# Shaping a nanobody against a carboxypeptidase regulatory-like domain

The target is a carboxypeptidase regulatory-like domain-containing protein from Geobacteraceae: MSEWEITRHQVAIAGKVTDSTTGRPLPGARISVSGLWDTLELNAALDGHFHVLDLENGTYHVEASMPGSGYGTGIKQVTITRNSEGKIQMAVAELQLACVH

The starting binder is a nanobody of 122 residues: QVQLVESGGGSAQPGGSLRLSCAVSGSISNLQVYGWFRQAPGKQRELVARINYRDGKKNYADSVKGRFTISRDNGWNTVYLQSNSLKPEDSAVYYCNVGASDAEEPFLARYWGQGTQVTVSS

In silico complex, binder last:
């Protein structure tokens, strides 16, 4: 995360994608974050982590996949809220993908 | 380092028109969507209009359909909201917003401008 984004933005979702059996991170997993009006996409880092900044309050679906790899998808619903000072209450999205072969 | 600057707000009479502009500067990797949101005093921020970067599809809140039009220039440096047939209930601070991801780091962000006030007299 760049220095500029860290100082000016709030993390709404901190996530990680792992193999459900071994617990090892899944590098580059495709991440889809869906809210009411749009879906945004990114790829997780080599260590399986990803971040989503500055979401509006509401409920989001986070989906992780490894296309072409024999893994199933992982889905988690998270709810984003802000406290009385307007600070986002960071949600954690740990997504464990099952290998199907 | 993305900056969004809204302009074009101000006062209008009922039935009048305003054209809001959102100037976008800085580096935007993997731009996915622009939106216009608004917030009236004591209310939650609500979506007004959005335009998908990849296919240009537009969506509007029911309260503004047929009266407001979202558009953009060819280079996506400026996004507009043409606001016609204004009503007192359209009075709010209007915010431009961009949804994008970073090409180098694994994050998604929604970038917000500081807002422009629209006031429609009652």
């Amino acid at each position: 995360m760049s220095e500029w984004e860290i100082t000016r933005h709030q993390v709404a979702i901190a996530g990680k994608v792992t193999d459900s059996t071994t617990g090892r991170p899944l590098p580059g997993a495709r991440i889809s974050v869906s809210g009411l009006w749009d879906t945004l996409e990114l790829n997780a880092a080599l260590d399986g982590h990803f971040h989503v900044l500055d979401l509006e309050n509401g409920t989001y679906h986070v989906e992780a996949s490894m296309p072409g790899s024999g893994y199933g998808t992982g889905i988690k619903q998270v709810t984003i809220t802000r406290n009385s000072e307007g600070k986002i209450q960071m949600a954690v999205a740990e997504l464990q993908l099952a290998c199907v072969h | 380092q993305v900056q969004l600057v809204e302009s074009g707000g101000g006062s209008a009479q009922p039935g009048g028109s305003l054209r809001l502009s959102c100037a976008v500067s800085g580096s935007i990797s993997n731009l996915q969507v622009y939106g216009w949101f608004r917030q009236a005093p004591g209310k939650q921020r609500e979506l007004v209009a959005r335009i998908n970067y990849r296919d240009g599809k537009k969506n509007y809140a029911d309260s503004v359909k047929g009266r407001f039009t979202i558009s953009r220039d060819n280079g996506w440096n400026t996004v507009y909201l043409q606001s016609n047939s204004l009503k007192p209930e359209d009075s709010a601070v209007y915010y431009c917003n961009v949804g994008a991801s970073d090409a180098e780091e694994p994050f998604l962000a929604r970038y917000w401008g500081q807002g422009t006030q629209v006031t429609v007299s009652s």

The site lies mainly on the target's strands and loops from Gly35 to Asn57, with His9 and Arg82 nearby. It mixes hydrophobic side chains, such as Trp37, Leu40, Leu42 and Leu53, with the acidic Asp38, Glu41, Asp54 and Glu56. Numbering is sequential along each chain and follows no antibody scheme.

Every structure and binding outcome here is computed rather than measured. Each design makes replacements in the baseline, the best binder so far. The first baseline is the starting nanobody, which cannot be placed reliably on the target.

## 1. Ser101Asp + Ala109Val + Tyr111Arg

Q: Is this design predicted to outperform the baseline?

A: No, it underperforms. All three replacements lie in CDR3, the binder's third binding loop, and add two charges and a branched side chain. Neither binder has a dependable pose, so contacts cannot explain the decline.

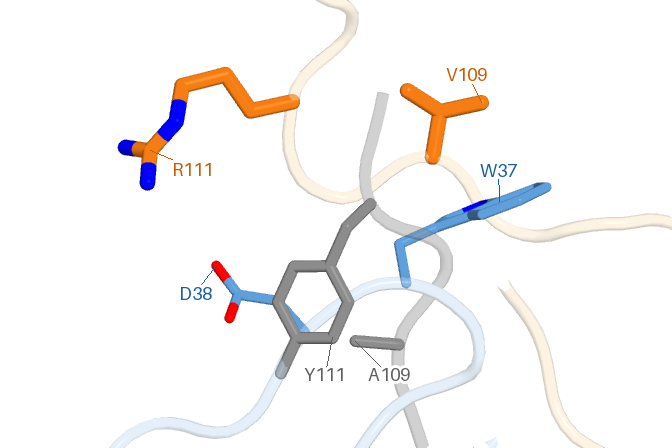
Tyr111Arg and Ala109Val appear by target Trp37 and Asp38, the old binder laid onto the new pose, with old side chains gray, new ones orange and target residues blue. Here and below, any dashes link polar atoms that lie close in one sampled model; only those that persist from model to model count as bonds in the text.

## 2. Ala109Thr

Q: What should this replacement do to binding strength?

A: Probably nothing: the prediction is about the same, and the baseline stays. Threonine gives CDR3 a hydroxyl and a little bulk, but the binder's placement remains uncertain.

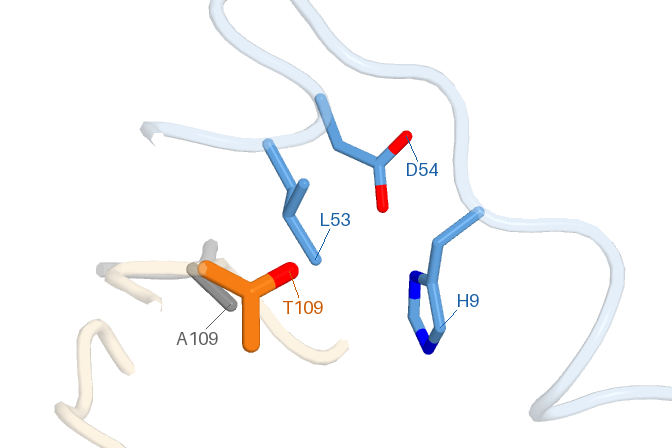
Ala109Thr is shown with target His9, Leu53 and Asp54.

## 3. Arg54Tyr + Gly99Val + Ser101Thr + Leu108Val

Q: Will the target be bound less tightly?

A: Yes, the prediction is weaker. The binder loses a charge in CDR2 and gains three beta-branched residues in CDR3. Such residues generally suit strands, but no reliable pose emerges to explain the result.

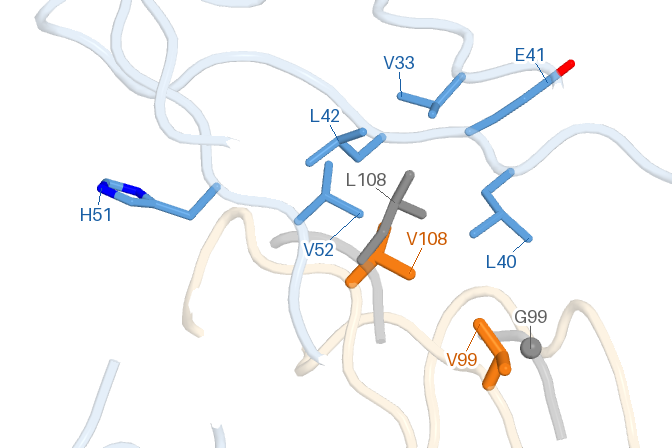
Leu108Val and Gly99Val are shown with target Leu40, Leu42, His51 and Val52.

## 4. Arg50Met + Ser101Asn + Phe107Gln + Tyr111His

Q: Which way does predicted affinity move?

A: Downward, so the starting nanobody remains the baseline. CDR2 loses a positive charge, and two CDR3 aromatics give way to more polar residues. With the pose still unsettled, the cause is unknown.

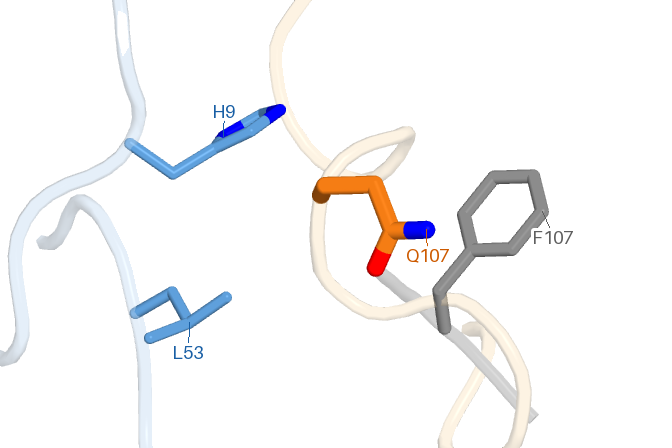
Phe107Gln appears by target His9 and Leu53, with the old binder laid onto the new pose.

## 5. Pro106Ala + Ala109Thr

Q: Does this pair outperform the baseline in modelled binding?

A: Yes, and it becomes the baseline. A clear pose now appears. In CDR3, Ala106 rests against target Ala45 and hydrogen-bonds to target His51, backbone to backbone, while Thr109 meets target Leu53.

Ala109Thr alone changes little, so the gain points to Pro106Ala, possibly with the threonine's help. Removing proline's rigid ring may let the loop settle more easily along the target's strand.

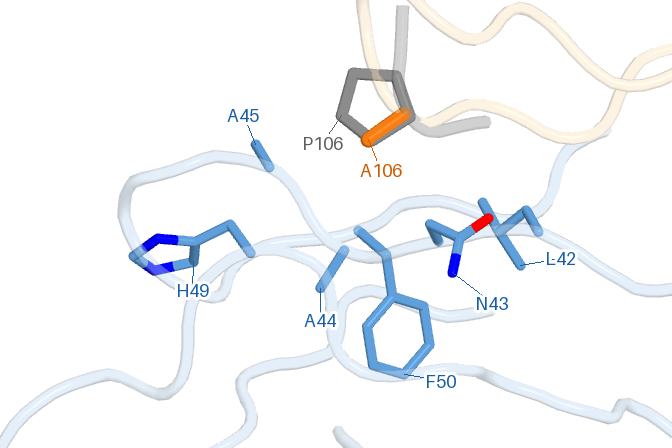
Pro106Ala is shown with target Ala44, Ala45, His49 and Phe50.

## 6. Arg50Lys + Phe107His + Leu108Glu + Arg110His

Q: What would you expect these replacements to do to binding?

A: Weaken it greatly, by the prediction, and the pose becomes unreliable. In the baseline, binder Arg50 lies against target Trp37 and Asp38, Phe107 covers target His51 and Leu53, and Arg110 grazes target Asp54 and Leu55.

Binder Leu108 sits among target Leu40, Leu42 and Val52, its backbone paired with those of target His51 and Leu53. Burying glutamate's charge in that oily patch is plausibly costly, though its effect is not isolated.

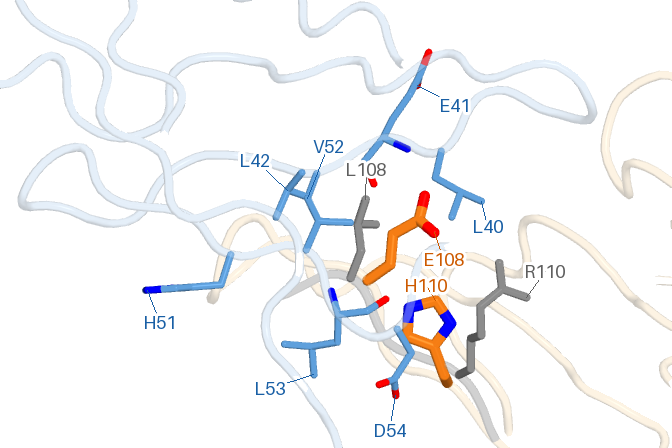
Leu108Glu and Arg110His are laid onto the earlier pose beside target Leu40, Leu42, Val52 and Asp54.

## 7. Phe107Gly

Q: Will this replacement loosen the hold on the target?

A: Yes, predicted binding is far weaker, with no trustworthy pose. Glycine removes the side chain lying across target His51 and Leu53 and makes the backbone more flexible. Either change could unsettle this stretch of CDR3.

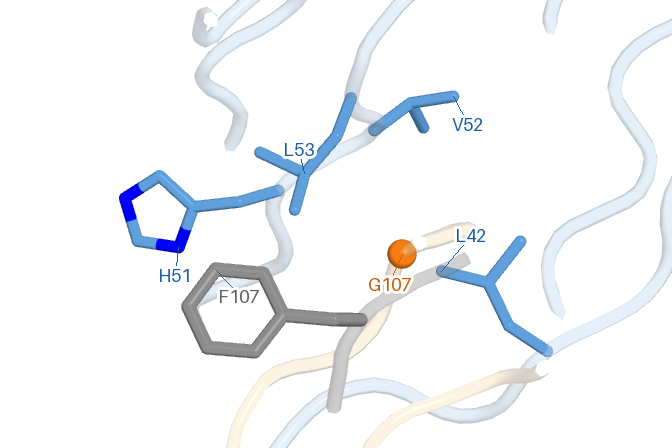
Phe107Gly is shown with target Leu42, His51, Val52 and Leu53.

## 8. Phe107Thr + Leu108Ile + Arg110Asn

Q: In which direction does computed affinity go?

A: Sharply upward, and all three replacements carry forward. Binder Thr107 keeps the contacts with target His51 and Leu53, so an aromatic ring is unnecessary there. Binder Ile108 retains the hydrophobic contacts and backbone pairing, and also reaches target Glu41.

Where binder Arg110 only skims the surface, Asn110 hydrogen-bonds to the backbone of target Leu53 through both backbone and side chain, and rests against target Asp54. Framework Arg45 also gains contact with target Glu56. Strand-favoring threonine and isoleucine, together with longer backbone pairing, may explain the shared gain.

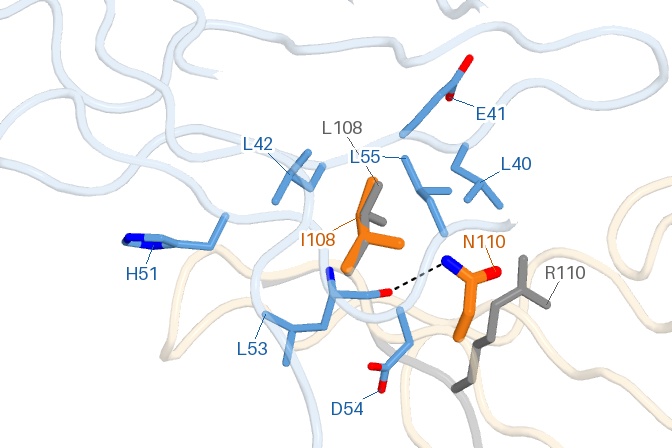
Leu108Ile and Arg110Asn are shown with target Leu40, Leu42, Leu53 and Asp54.

## 9. Gly99Asp + Ile108Leu + Thr109Asp

Q: Is this design computed to bind better than the baseline?

A: No, it does far worse and loses its defined pose. In the baseline, binder Gly99 brushes target Leu40, and Thr109 lightly meets target His9 and Leu53. Aspartates would put negative charge beside those leucines on an already acidic site. Losing the branching of binder Ile108 may contribute too.

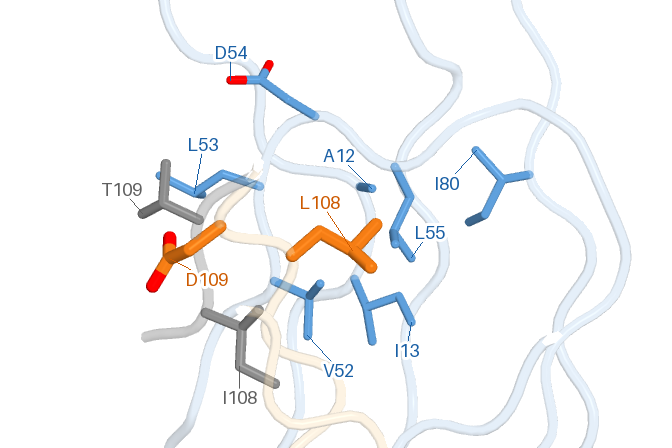
Ile108Leu and Thr109Asp are laid onto the earlier pose beside target Val52, Leu53, Asp54 and Leu55.

## 10. Gly99Ala

Q: What is this replacement expected to do to binding?

A: Strengthen it greatly, by the prediction, giving a new baseline. Binder Gly99 hardly reaches target Leu40, whereas alanine's methyl group sits against it. The methyl probably fills a small hydrophobic gap, and may also steady the base of CDR3.

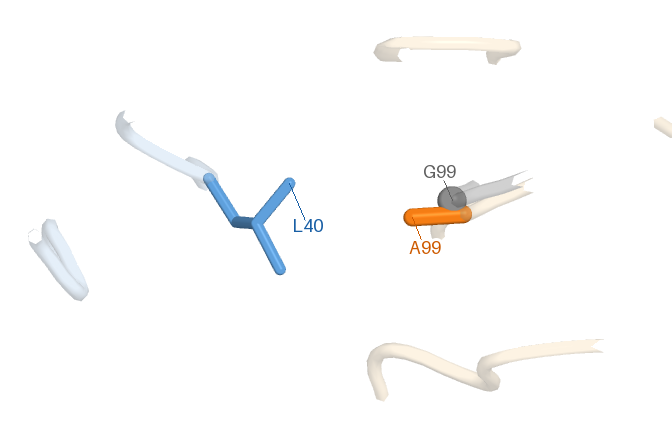
Gly99Ala is shown with target Leu40.

## 11. Ala106Pro + Thr109Ala + Asn110Arg

Q: Will the target be held less tightly with these starting residues restored?

A: Yes, far less tightly in the model. Binder Pro106 keeps alanine's contacts, including the backbone bond to target His51, but Ala109 retains only a glancing contact with target Leu53. Binder Arg110 gives up the hydrogen bonds to target Leu53, instead bonding to target His9 and forming a salt bridge with target Asp38.

Binder Val33 and Ala99 also lose target Leu40, and binder Trp112 loses its bond to target Asp54. The new salt bridge apparently cannot repay these losses.

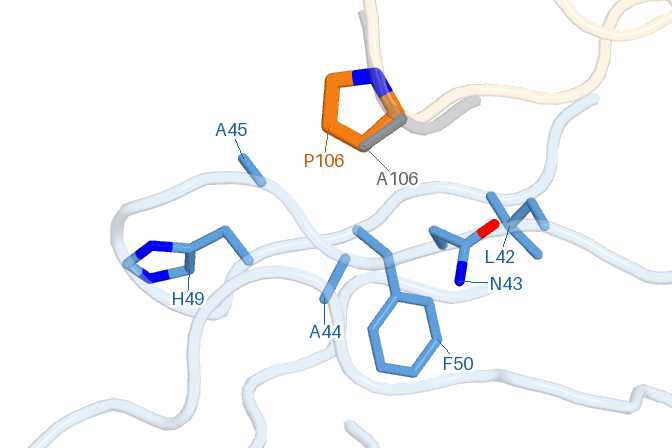
Ala106Pro is shown with target Ala44, Ala45, His49 and Phe50.

## 12. Ser101Tyr + Ala103Tyr

Q: Where does predicted affinity go with this pair?

A: Steeply downward, and the binder can no longer be placed with confidence. In the baseline's CDR3, Ser101 just reaches target Glu41 and Leu42, while Ala103 has no lasting target contact. Two large rings may disturb the loop in this setting, but such sparse contacts do not establish a cause.

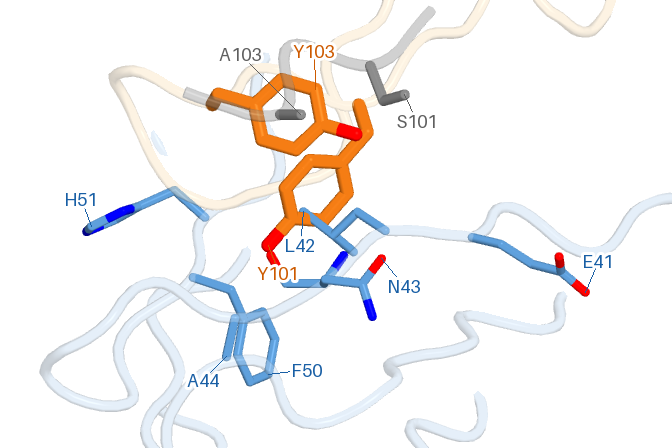
Ser101Tyr and Ala103Tyr are laid onto the earlier pose beside target Glu41, Leu42, Asn43 and Phe50.

## 13. Arg50Ala + Ile108Val

Q: Does this design beat the baseline in predicted binding?

A: No, it falls far short. In the baseline, binder Arg50 bonds to the backbone of target Leu36, lies against target Trp37 and forms a salt bridge with target Asp38. Binder Ile108 occupies the hydrophobic patch.

With both shortened, the pose changes: binder Ala50 meets target Val100, and binder Val108 meets target Ser20, Gln96 and Ala98. Trimming two anchors together probably costs the original fit.

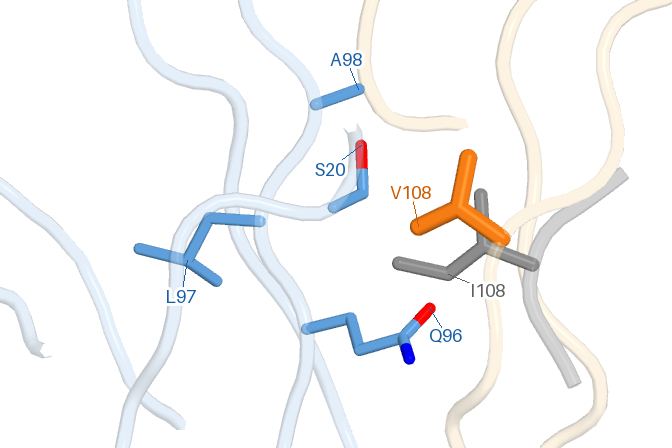
Ile108Val appears by target Ser20, Gln96, Leu97 and Ala98, with the old binder laid onto the new pose.

## 14. Tyr53Lys + Ala100Lys + Ser101Tyr + Ala103Tyr

Q: What effect, if any, should these replacements have on binding?

A: They are predicted to strengthen it, and all four carry forward. Unlike the small serine, binder Tyr101 settles against target Leu42 and hydrogen-bonds to the backbone of target Asn43. Binder positions 53, 100 and 103 make no persistent target contact before or after. Meanwhile, binder Gln32 loses its packing against target Leu40 and Glu41, and binder Arg50 against target Trp37.

The same tyrosines fare badly in design 12, so one or both lysines make the difference. Direct contacts do not show how; attraction to the acidic site or a changed loop shape is possible.

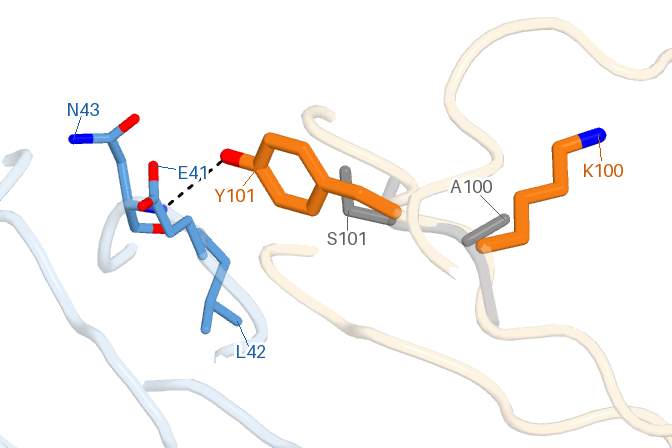
Ser101Tyr and Ala100Lys are shown with target Glu41, Leu42 and Asn43.

## 15. Arg50Glu

Q: Will binding be looser after this replacement?

A: Yes, it is predicted to be much looser, with no dependable pose. In the baseline, this CDR2 arginine donates a hydrogen bond to the backbone of target Leu36. Glutamate's side chain cannot do that, and nearby target Asp38 probably repels it.

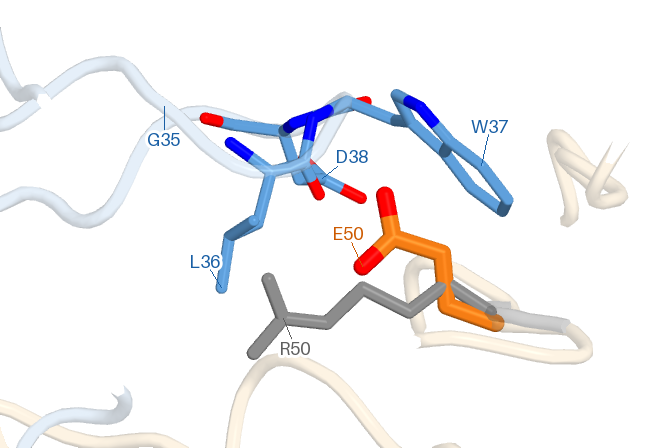
Arg50Glu is laid onto the earlier pose beside target Gly35, Leu36, Trp37 and Asp38.

## 16. Asn52Ser + Asn59Ser + Ile108Leu + Asn110Arg

Q: Which way does modelled affinity shift?

A: Far downward, so the baseline stands. In CDR2, Ser52 loses asparagine's hydrogen bond to target Asp38, and Ser59 scarcely reaches target Trp37. In CDR3, Leu108 keeps the backbone pairing but loses target Leu42.

Binder Arg110 trades the bonds to target Leu53 for a salt bridge with target Glu56, while binder Arg45 loses its own bridge to that residue. Binder Gln32 gains packing against the target, but binder Val33 and Phe37 lose some. No single replacement can be blamed.

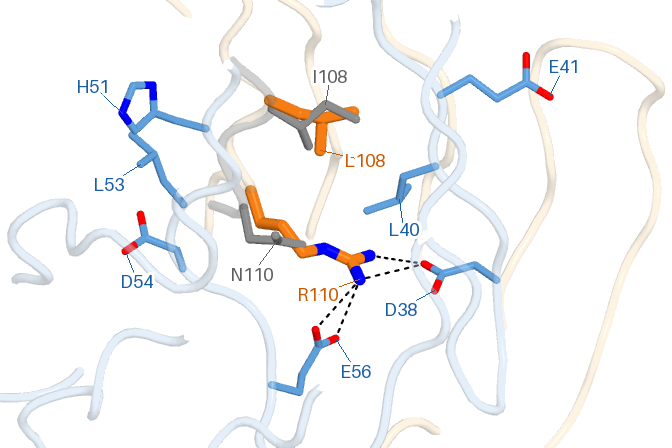
Ile108Leu and Asn110Arg are shown with target Leu40, His51, Leu53 and Glu56.

## The resulting binder

Design 14, which builds on designs 5, 8 and 10, is the best overall. It has a confidently modelled interface and is predicted to bind far better than the start.

Its sequence is: QVQLVESGGGSAQPGGSLRLSCAVSGSISNLQVYGWFRQAPGKQRELVARINKRDGKKNYADSVKGRFTISRDNGWNTVYLQSNSLKPEDSAVYYCNVAKYDYEEATITNYWGQGTQVTVSS

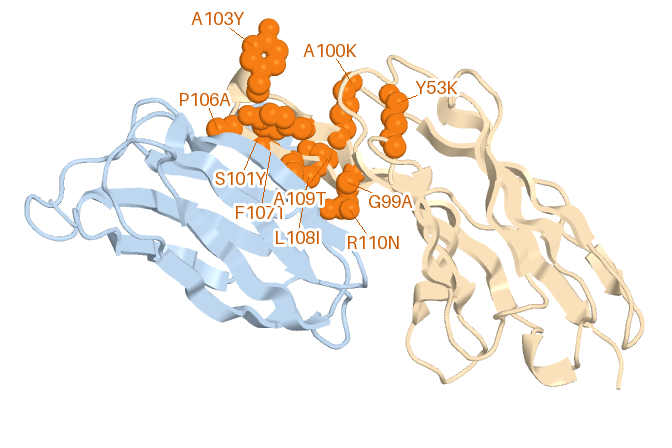
The whole final complex shows the target in pale blue and the binder in pale orange, with side chains that differ from the start as orange spheres.

## What this target wants from a binder

The predictions favor a CDR3 that pairs like a strand with target His51 and Leu53, through the backbones of binder positions 106, 108 and 110. The preferred combination has small alanine at 106, threonines at 107 and 109 against target Leu53, and compact, hydrogen-bonding asparagine at 110. Isoleucine at 108 fills the patch of target Leu40, Leu42 and Val52.

Around this core, they favor binder Ala99 against target Leu40, and Tyr101 against target Leu42, though the tyrosines help only in the design with added lysines. Binder Arg50, Asn52 and Asn59 engage target Leu36 to Asp38, while binder Arg45 and Arg54 form salt bridges with target Glu56 and Glu41, respectively.

The predictions disfavor glutamate at binder position 50 and glycine at 107. On evidence from combined replacements only, they also disfavor acids at 99, 108 or 109, leucine or valine in place of Ile108, shorter CDR2 contact residues, and a return to arginine at 110, even when it makes a salt bridge.